Target, a stress-response A/B barrel domain-containing protein from Pseudomonadota: MFSLVSLVHLAEGAEGDVSAALGALEARVARTLPGTFNGGDLIAHFDFADEDSYRDVLPAIDAVLGGGGVTRADSAFYRHGRHGAADPGLATGVYRALLLSADRPVSRPVLDKFEAEMVRMPHYIPAIRNWRLSRVIEARGERRWTHVWEQEYASLEGLNGPYMLHPYHWARIDRWFDPECPDWMIDTRLCHSFCAFGRAVLTA

Starting design, a 69-residue minibinder: GDFYKLPAIIDGKLQFVKVILLDDDDDLSFDEDNHFELTAEAIVLDKGDKKERKAILTNKDGTFSLKYL

This is the structural model for those sequences.
């Protein structure tokens, strides 16, 4: 299983046409919620059974994202990585995606440690109901995106409270993101965005 | 040195702090079970007009607290 996530910045008045065009290509599309960082105006999420299915649809996707209705798009195509689904039936939740760039020479053990620490977050923070960490096969946009970190919460309270206040998040995970830390690896010009799709996308 | 950022309870109020653990053998224990009790001497890196202060950092069931010495 593979996915494409696109964080779409819209030209004025273009939301309806762009949403409809991406939906016709079988994306889940939703308006981003307030508080994103480089997260665009829409999140479009595509699932593909294989790379060939993605390659067949990609020219049509690129035509929409390169069209006059879109001012910027950050996209990542990835094979589904390590995951967990404590609530695969989540009906009215918050989907959150981070596009991350570890685009500098790092050793394989350092990269493995980063990934291992990231996937332990749901163990410490049960408010993360469903989750997936994936390595990017193909990136578009402002940076060479290397990872997509996906999460689903039952509500914004889970994100704004337990996630944002947990010491594991700050004492371990944030060290990879903070230029003041010796462990700093992730480009500060990341993207994070979130929306309500109306159903879980991180089901297995 | 190397520091940690974390939310901790100080005088009954939740605050974000930067701390340096004074003993090189002390570590914030986020291992497989993650809910260890920790009691460690630390220096709090004050962001206001206050001096850096020594404190006792305690972790109990994933909740950190600080008490200044």
């Amino acid at each position: 299983m593979f996915s494409l996530v696109s964080l779409v910045h819209l030209a004025e008045g273009a939301e309806g046409d762009v949403s409809a065009a991406l939906g016709a290509l079988e994306a889940r599309v939703a308006r981003t919620l307030p508080g994103t960082f480089n997260g665009g105006d829409l999140i479009a999420h595509f699932d593909f059974a294989d790379e060939d299915s993605y390659r067949d649809v990609l020219p049509a996707i690129d035509a929409v994202l390169g069209g006059g209705g879109v001012t910027r798009a950050d996209s990542a195509f990835y094979r589904h990585g390590r995951h967990g689904a404590a609530d695969p039936g989540l009906a009215t939740g918050v989907y959150r995606a981070l596009l991350l760039s570890a685009d500098r020479p790092v050793s394989r053990p350092v990269l493995d440690k980063f990934e291992a620490e990231m996937v332990r977050m749901p163990h410490y923070i049960p408010a993360i109901r469903n989750w997936r960490l994936s390595r990017v096969i193909e990136a578009r946009g402002e940076r060479r995106w290397t990872h997509v970190w996906e999460q689903e919460y039952a509500s914004l309270e889970g994100l704004n409270g337990p996630y944002m206040l947990h010491p594991y998040h700050w004492a371990r995970i944030d060290r990879w993101f903070d230029p003041e830390c010796p462990d700093w690896m992730i480009d500060t010009r990341l993207c994070h965005s979130f929306c309500a799709f109306g159903r879980a996308v991180l089901t297995a | 040195g190397d520091f940690y950022k974390l939310p901790a309870i100080i005088d009954g109020k939740l605050q974000f702090v930067k701390v340096i653990l004074l003993d090189d053998d002390d570590d914030l224990s986020f291992d497989e079970d993650n809910h260890f009790e920790l009691t460690a001497e630390a220096i709090v890196l004050d962001k206001g007009d206050k001096k850096e202060r020594k404190a006792i950092l305690t972790n109990k069931d994933g909740t950190f607290s600080l008490k200044y010495l």

The site was a largely helical surface of the target. Target residues L165, P167, Y168, W170 and A171 formed a hydrophobic patch, with H123 and Y124 nearby, along with the charged R172, D174, R175, D178 and E180. The binder met the patch with P7, L14, F16, F30 and F64, while its D2, K5, K18 and D27 formed salt bridges.

All structures and binding outcomes here are computational predictions that experiments would have to confirm. Each candidate was made from the best design so far, called the parent, and compared with it.

## Candidate 1: Y4D and F16T

Binder Y4, on the first strand, grazed the target's A171, R172 and R175, while F16, on the second, packed against L165 and W170. With Y4D and F16T, the candidate was a much poorer predicted binder and had no reliable pose. Threonine covers far less hydrophobic surface than phenylalanine, and aspartate tends to destabilize strands, so either substitution could have been responsible.

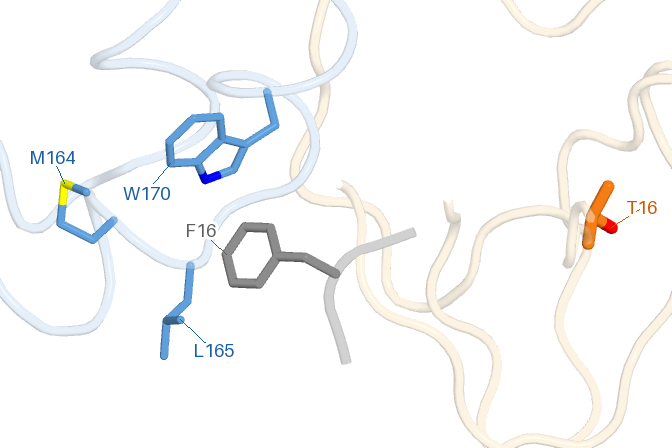
F16T laid onto the parent's pose near target M164, L165 and W170, with the old side chain gray, the new one orange and target residues blue. Here and below, any dashes link polar atoms that lie close in one sampled model; the discussion ignores those that don't recur across predictions.

## Candidate 2: F30L

The binder's loop residue F30 lay against target Y124, P167, Y168, A171 and R172, and its backbone hydrogen-bonded to Y124. F30L alone gave a far poorer predicted binder, which could not be placed confidently. Leucine is hydrophobic too, but it probably could not fill a tyrosine-lined space as the broad, flat ring had.

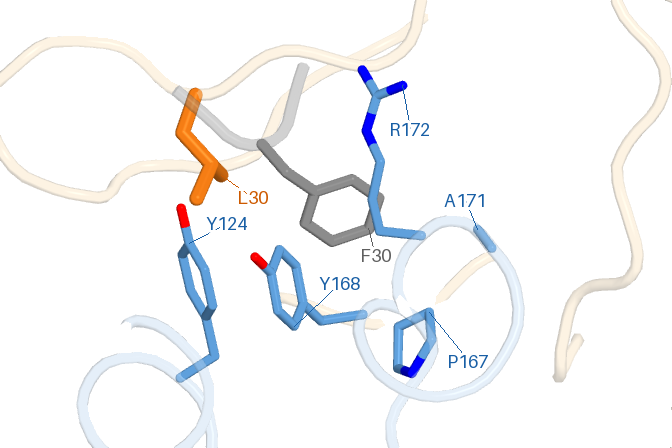
F30L laid onto the parent's pose among target Y124, P167, Y168, A171 and R172.

## Candidate 3: Y4S and L28Q

Y4S replaced the binder's lightly touching tyrosine, and L28Q changed a loop residue whose backbone hydrogen-bonded to target R172. The result was a poorer predicted binder with an uncertain pose. Glutamine could make the same backbone bond, so the cost may have come from losing nonpolar surface at either position.

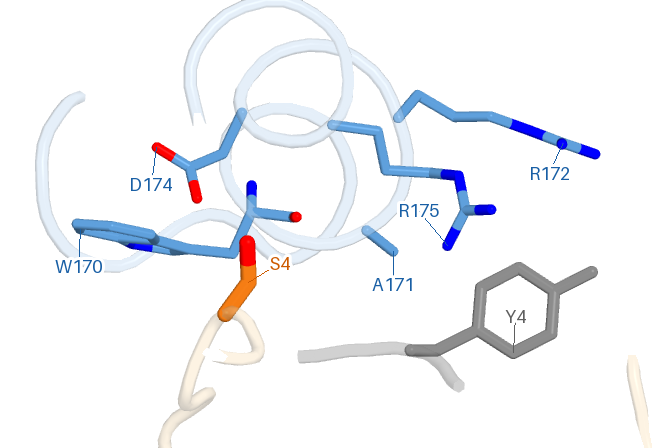
Y4S laid onto the parent's pose beside target W170, A171, R172, D174 and R175.

## Candidate 4: L6Y

L6, on the binder's first strand, only brushed the target's W170 and A171. L6Y made a poorer predicted binder, and no dependable pose emerged. A light contact need not mean spare room, and the larger, hydroxyl-bearing ring may have crowded the interface.

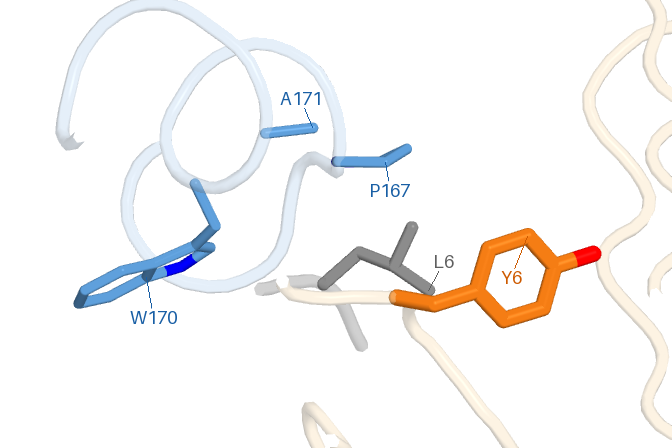
L6Y laid onto the parent's pose near target P167, W170 and A171.

## Candidate 5: N59L

N59, on the binder's fourth strand, had no consistent contact with the target. N59L gave a better predicted binder and became the parent. The leucine packed on target P167, and exchanging a polar amide for a hydrocarbon plausibly extended the hydrophobic interface. Elsewhere, binder K5 gained a salt bridge to target E180 and L6 settled onto W170, although L28 lost its backbone bond to R172.

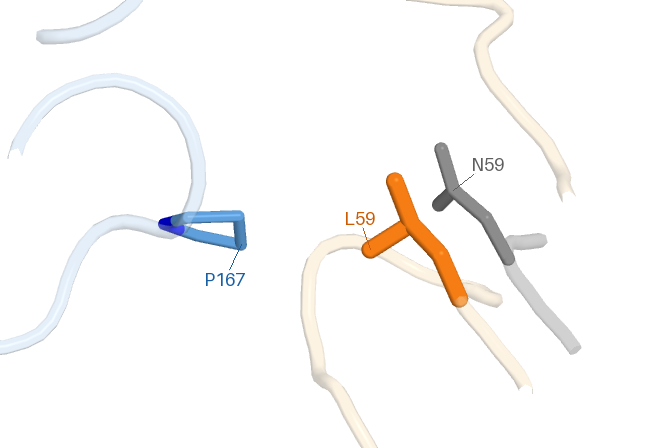
N59L beside target P167.

## Candidate 6: F16K and N34G

In the new parent, binder F16 packed on target W170, and the loop residue N34 on Y124. Combining F16K with N34G produced a poorer predicted binder. Lysine still reached W170, but glycine only skimmed H123, Y124 and H166. The binder also lost L6's packing on W170 and D31's backbone bond to Y124. A charge at the hydrophobic patch or a more flexible loop could account for the decline.

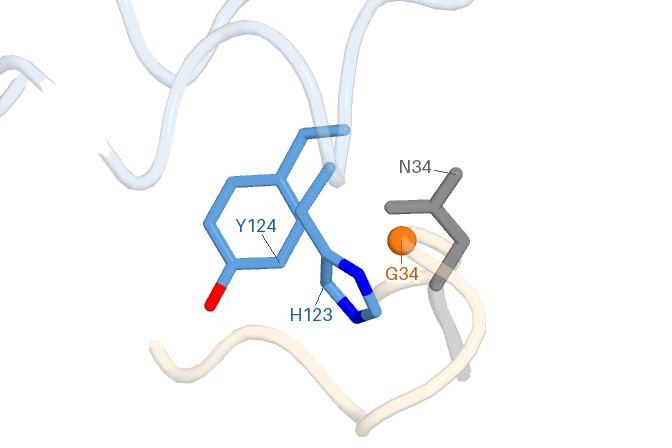
N34G near target H123 and Y124.

## Candidate 7: P7L and G62N

Binder P7, on the first strand, rested on target W170, and the loop residue G62 lay at the edge of P167. P7L with G62N was a much poorer predicted binder, without a trustworthy pose. Proline restricts the backbone, whereas glycine permits unusual angles, so either replacement might have altered the local shape.

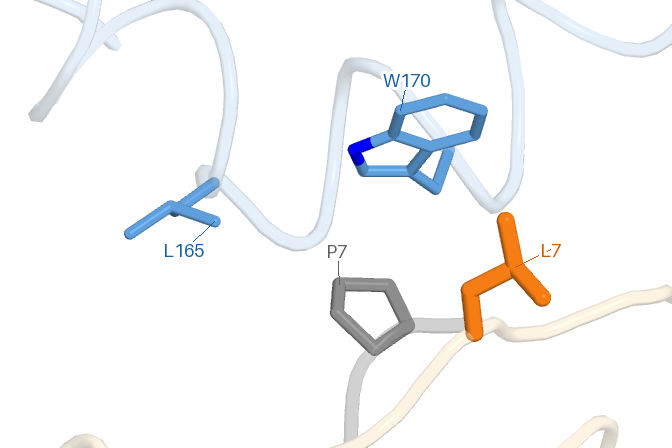
P7L laid onto the parent's pose near target L165 and W170.

## Candidate 8: D2S

Near the binder's N-terminus, D2 formed a salt bridge with target R175. D2S was a poorer predicted binder. Serine made no lasting contact, and binder L6 came away from W170 and A171, while L28 regained its backbone bond to R172 and F64 picked up A171. The charge pair had probably helped to hold this end of the binder in position.

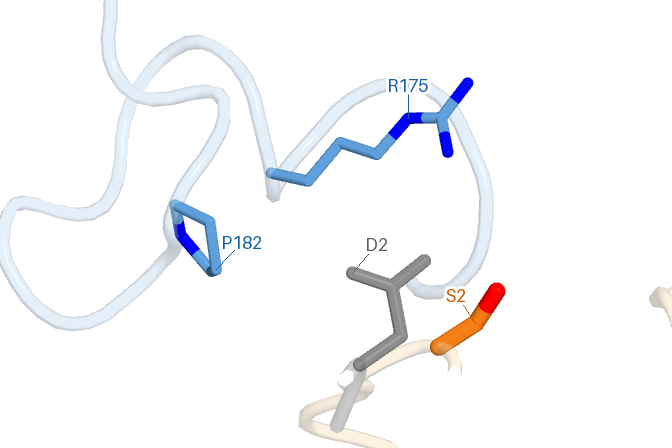
D2S near target R175 and P182.

## Candidate 9: Y4L and L14I

In this parent, binder Y4 packed on target A171 and R175, and L14, on the second strand, on L165. Y4L and L14I together yielded a poorer predicted binder. I14 kept its partner, but L4 reached only A171. Binder L28 recovered its bond to R172, while K5 lost E180 and L6 lost W170. The tyrosine ring may have been useful against the arginine, though L14I could share the blame.

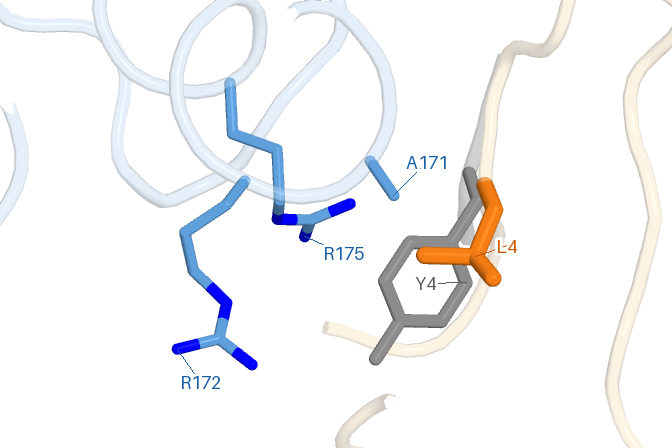
Y4L beside target A171, R172 and R175.

## Candidate 10: L28I

Binder L28 packed against the target's A171. With L28I, the candidate was a comparable predicted binder, and the parent was retained. Isoleucine made the same contact, suggesting that this small nonpolar spot accepted either branching pattern.

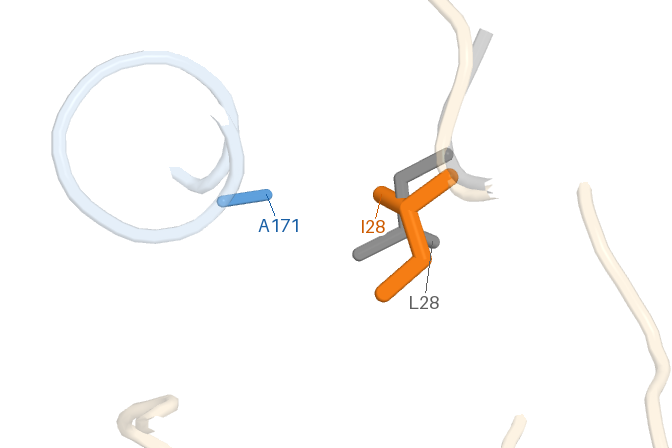
L28I beside target A171.

## Candidate 11: P7L

Here P7L was made alone, replacing the binder proline that sat on target W170. It was a poorer predicted binder, and its pose was unresolved. The substitution was therefore unfavorable even without G62N. Proline's compact ring often stacks well on tryptophan, and leucine may have matched neither that fit nor the backbone restraint.

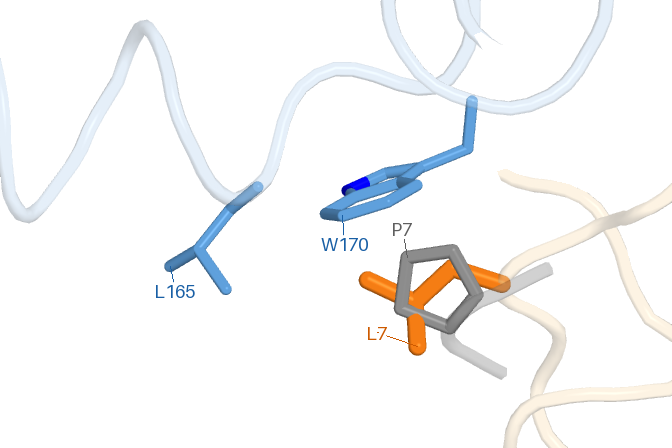
P7L near target L165 and W170.

## Candidate 12: K5Y and E32R

K5, on the binder's first strand, formed salt bridges with target D178 and E180, while the loop residue E32 made only glancing contact with Y124. K5Y plus E32R gave a far poorer predicted binder with no convincing pose. Tyrosine could not balance the target's acidic cluster, and arginine reversed a charge in the loop. Their separate effects remained unknown.

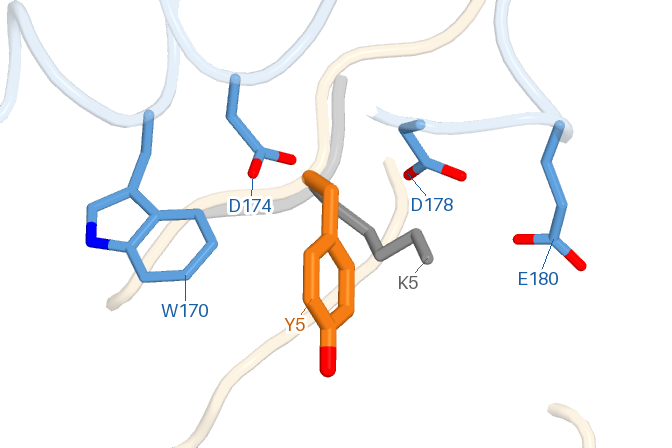
K5Y laid onto the parent's pose near target W170, D174, D178 and E180.

## Candidate 13: P7L and L28I

P7L and L28I changed the binder residues packing on target W170 and A171, respectively. This pair was a much poorer predicted binder and lacked a confident placement. Since L28I alone had been neutral, P7L was the likelier cause, although the earlier results did not explain why the pair fared so badly.

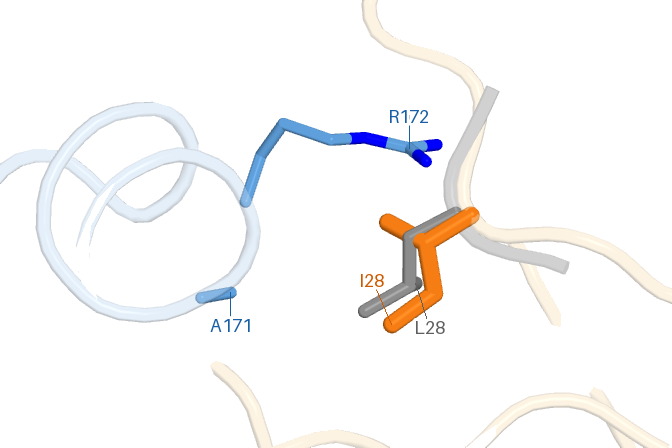
L28I near target A171 and R172.

## Candidate 14: N34P and L45I

Binder N34 packed on target Y124, whereas L45, on the third strand, made no regular contact. N34P with L45I was a much better predicted binder, and both were carried into the next parent.

P34 packed on target H123, while I45 stayed out of the interface. Binder E32 now packed and formed a salt bridge with target R120, and its backbone bonded to Y124 as D31's bond was lost. Proline may have stiffened the loop in a useful shape, but a contribution from L45I through the fold could not be excluded.

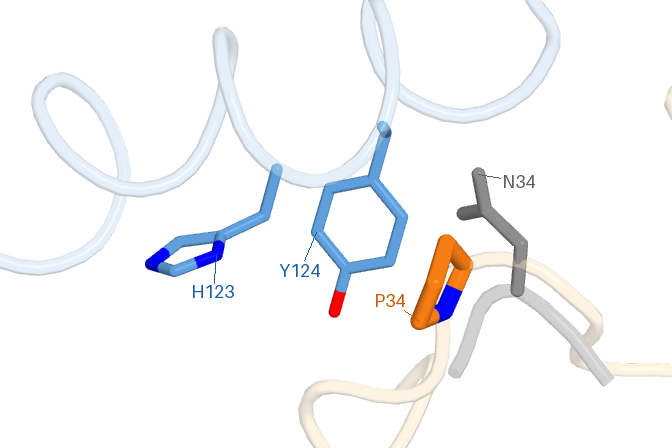
N34P beside target H123 and Y124.

## Candidate 15: F3Y and D31M

Binder F3, in the N-terminal loop, packed on target E180 and C181 and bonded to R175 through its backbone, while D31 scarcely met Y124. With F3Y and D31M came a far poorer predicted binder, whose pose was unreliable. The added hydroxyl may have fitted badly, or methionine may have disturbed the loop around position 31.

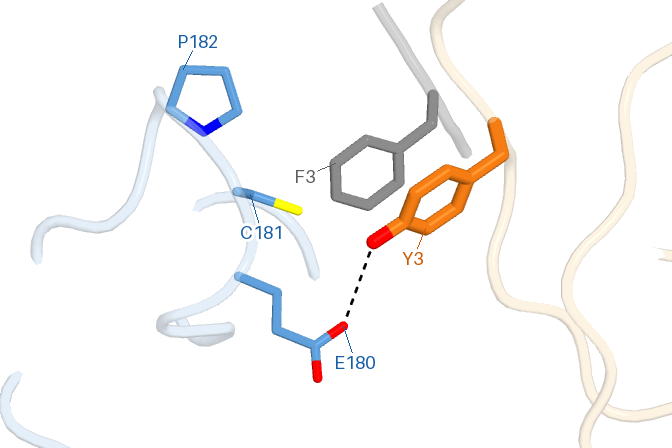
F3Y laid onto the parent's pose near target E180, C181 and P182.

## Candidate 16: P7L

P7L was now made in the parent carrying P34 and I45, where binder P7 still lay on target W170. The candidate was a much poorer predicted binder. Leucine touched both L165 and W170, but the binder lost Y4's packing on A171, K5's salt bridge to E180 and L6's packing on W170. The larger residue apparently gained its own contact by displacing its neighbors on the strand.

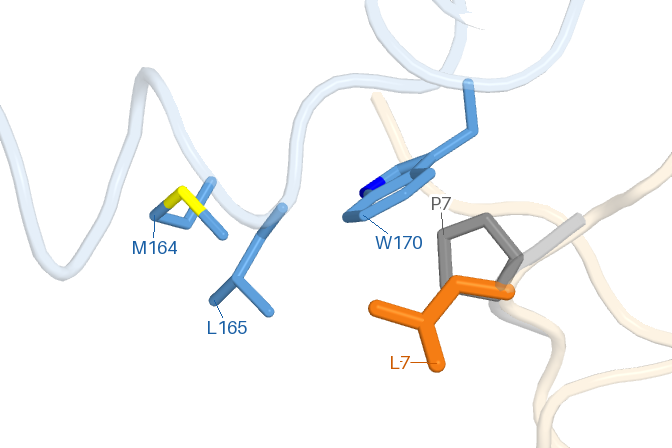
P7L beside target M164, L165 and W170.

## Candidate 17: L59I

Binder L59 packed on the target's P167. L59I proved a poorer predicted binder. Isoleucine kept that contact, yet binder L6 lost W170 and A171, and L14 lost L165. Branching closer to the backbone may have shifted how the sheet sat on the patch, so shape seemed to matter as well as hydrophobicity.

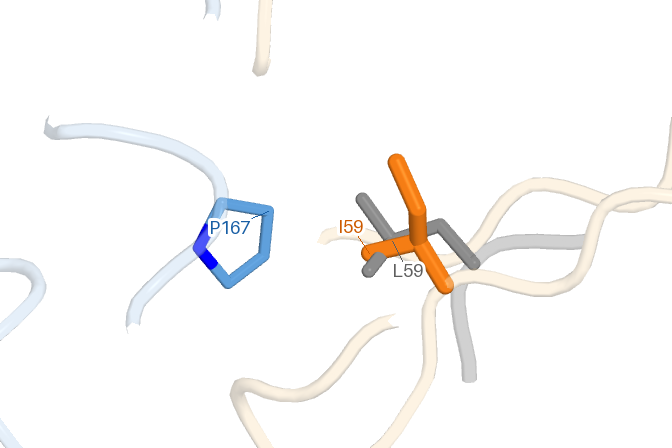
L59I beside target P167.

## Candidate 18: E32D

Binder E32 packed on target R120, formed a salt bridge with it, and bonded to Y124 through its backbone. E32D made a better predicted binder and was kept. Aspartate gave up the packing but preserved the salt bridge and the Y124 bond, adding a backbone hydrogen bond to H123. The shorter side chain probably let the loop lie closer while maintaining the charge pair.

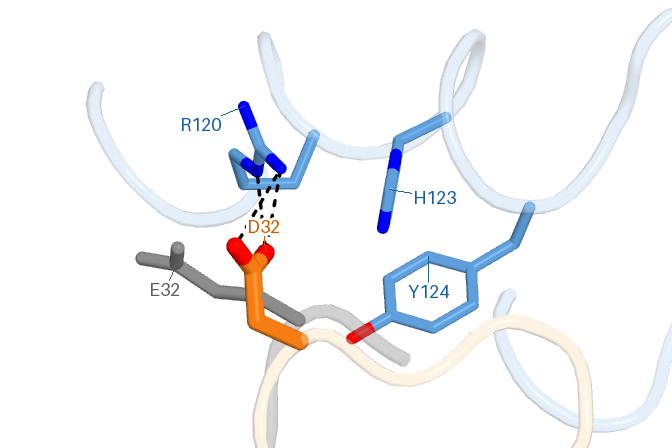
E32D beside target R120, H123 and Y124.

## What this target wants

Candidate 18 was the best design overall. It carried E32D, N34P, L45I and N59L, had a confidently modelled interface, and was a far better predicted binder than the starting design.

Final sequence: GDFYKLPAIIDGKLQFVKVILLDDDDDLSFDDDPHFELTAEAIVIDKGDKKERKAILTLKDGTFSLKYL

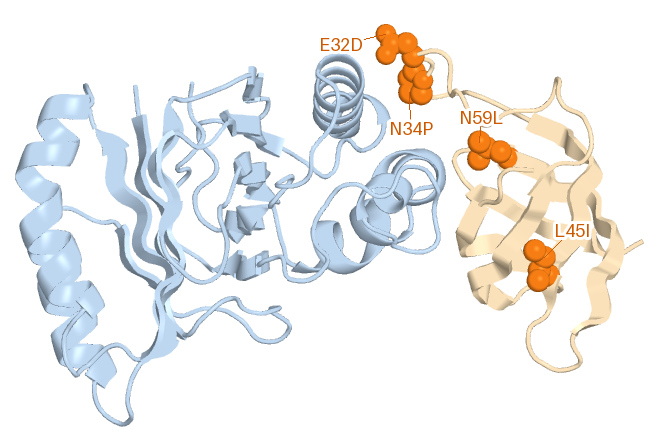
The whole final complex, with the target pale blue, the binder pale orange and side chains that differ from the start as orange spheres.

The predictions favored close-fitting nonpolar residues over the target's hydrophobic patch. Single substitutions supported phenylalanine at binder position 30, among target Y124, P167 and Y168, proline at 7 and leucine at 6 against W170, and leucine at 59 against P167. Position 28 accepted leucine or isoleucine. Binder F3, Y4, L14, F16 and F64 completed the packing, though none was tested alone.

Around the patch, the predictions favored complementary charges: aspartate at binder position 2 for target R175, and aspartate over glutamate at 32 for R120. Binder K5 and K18 answered the target's acidic loop, and P34 lay on H123, but their individual contributions were less certain.

The changes to avoid, by these predictions, were shrinking the ring at binder position 30, enlarging 6 or 7, moving the branch at 59 and removing the charge at 2. Even when a new side chain kept or added a contact, the candidate could be a poorer predicted binder if contacts elsewhere were lost.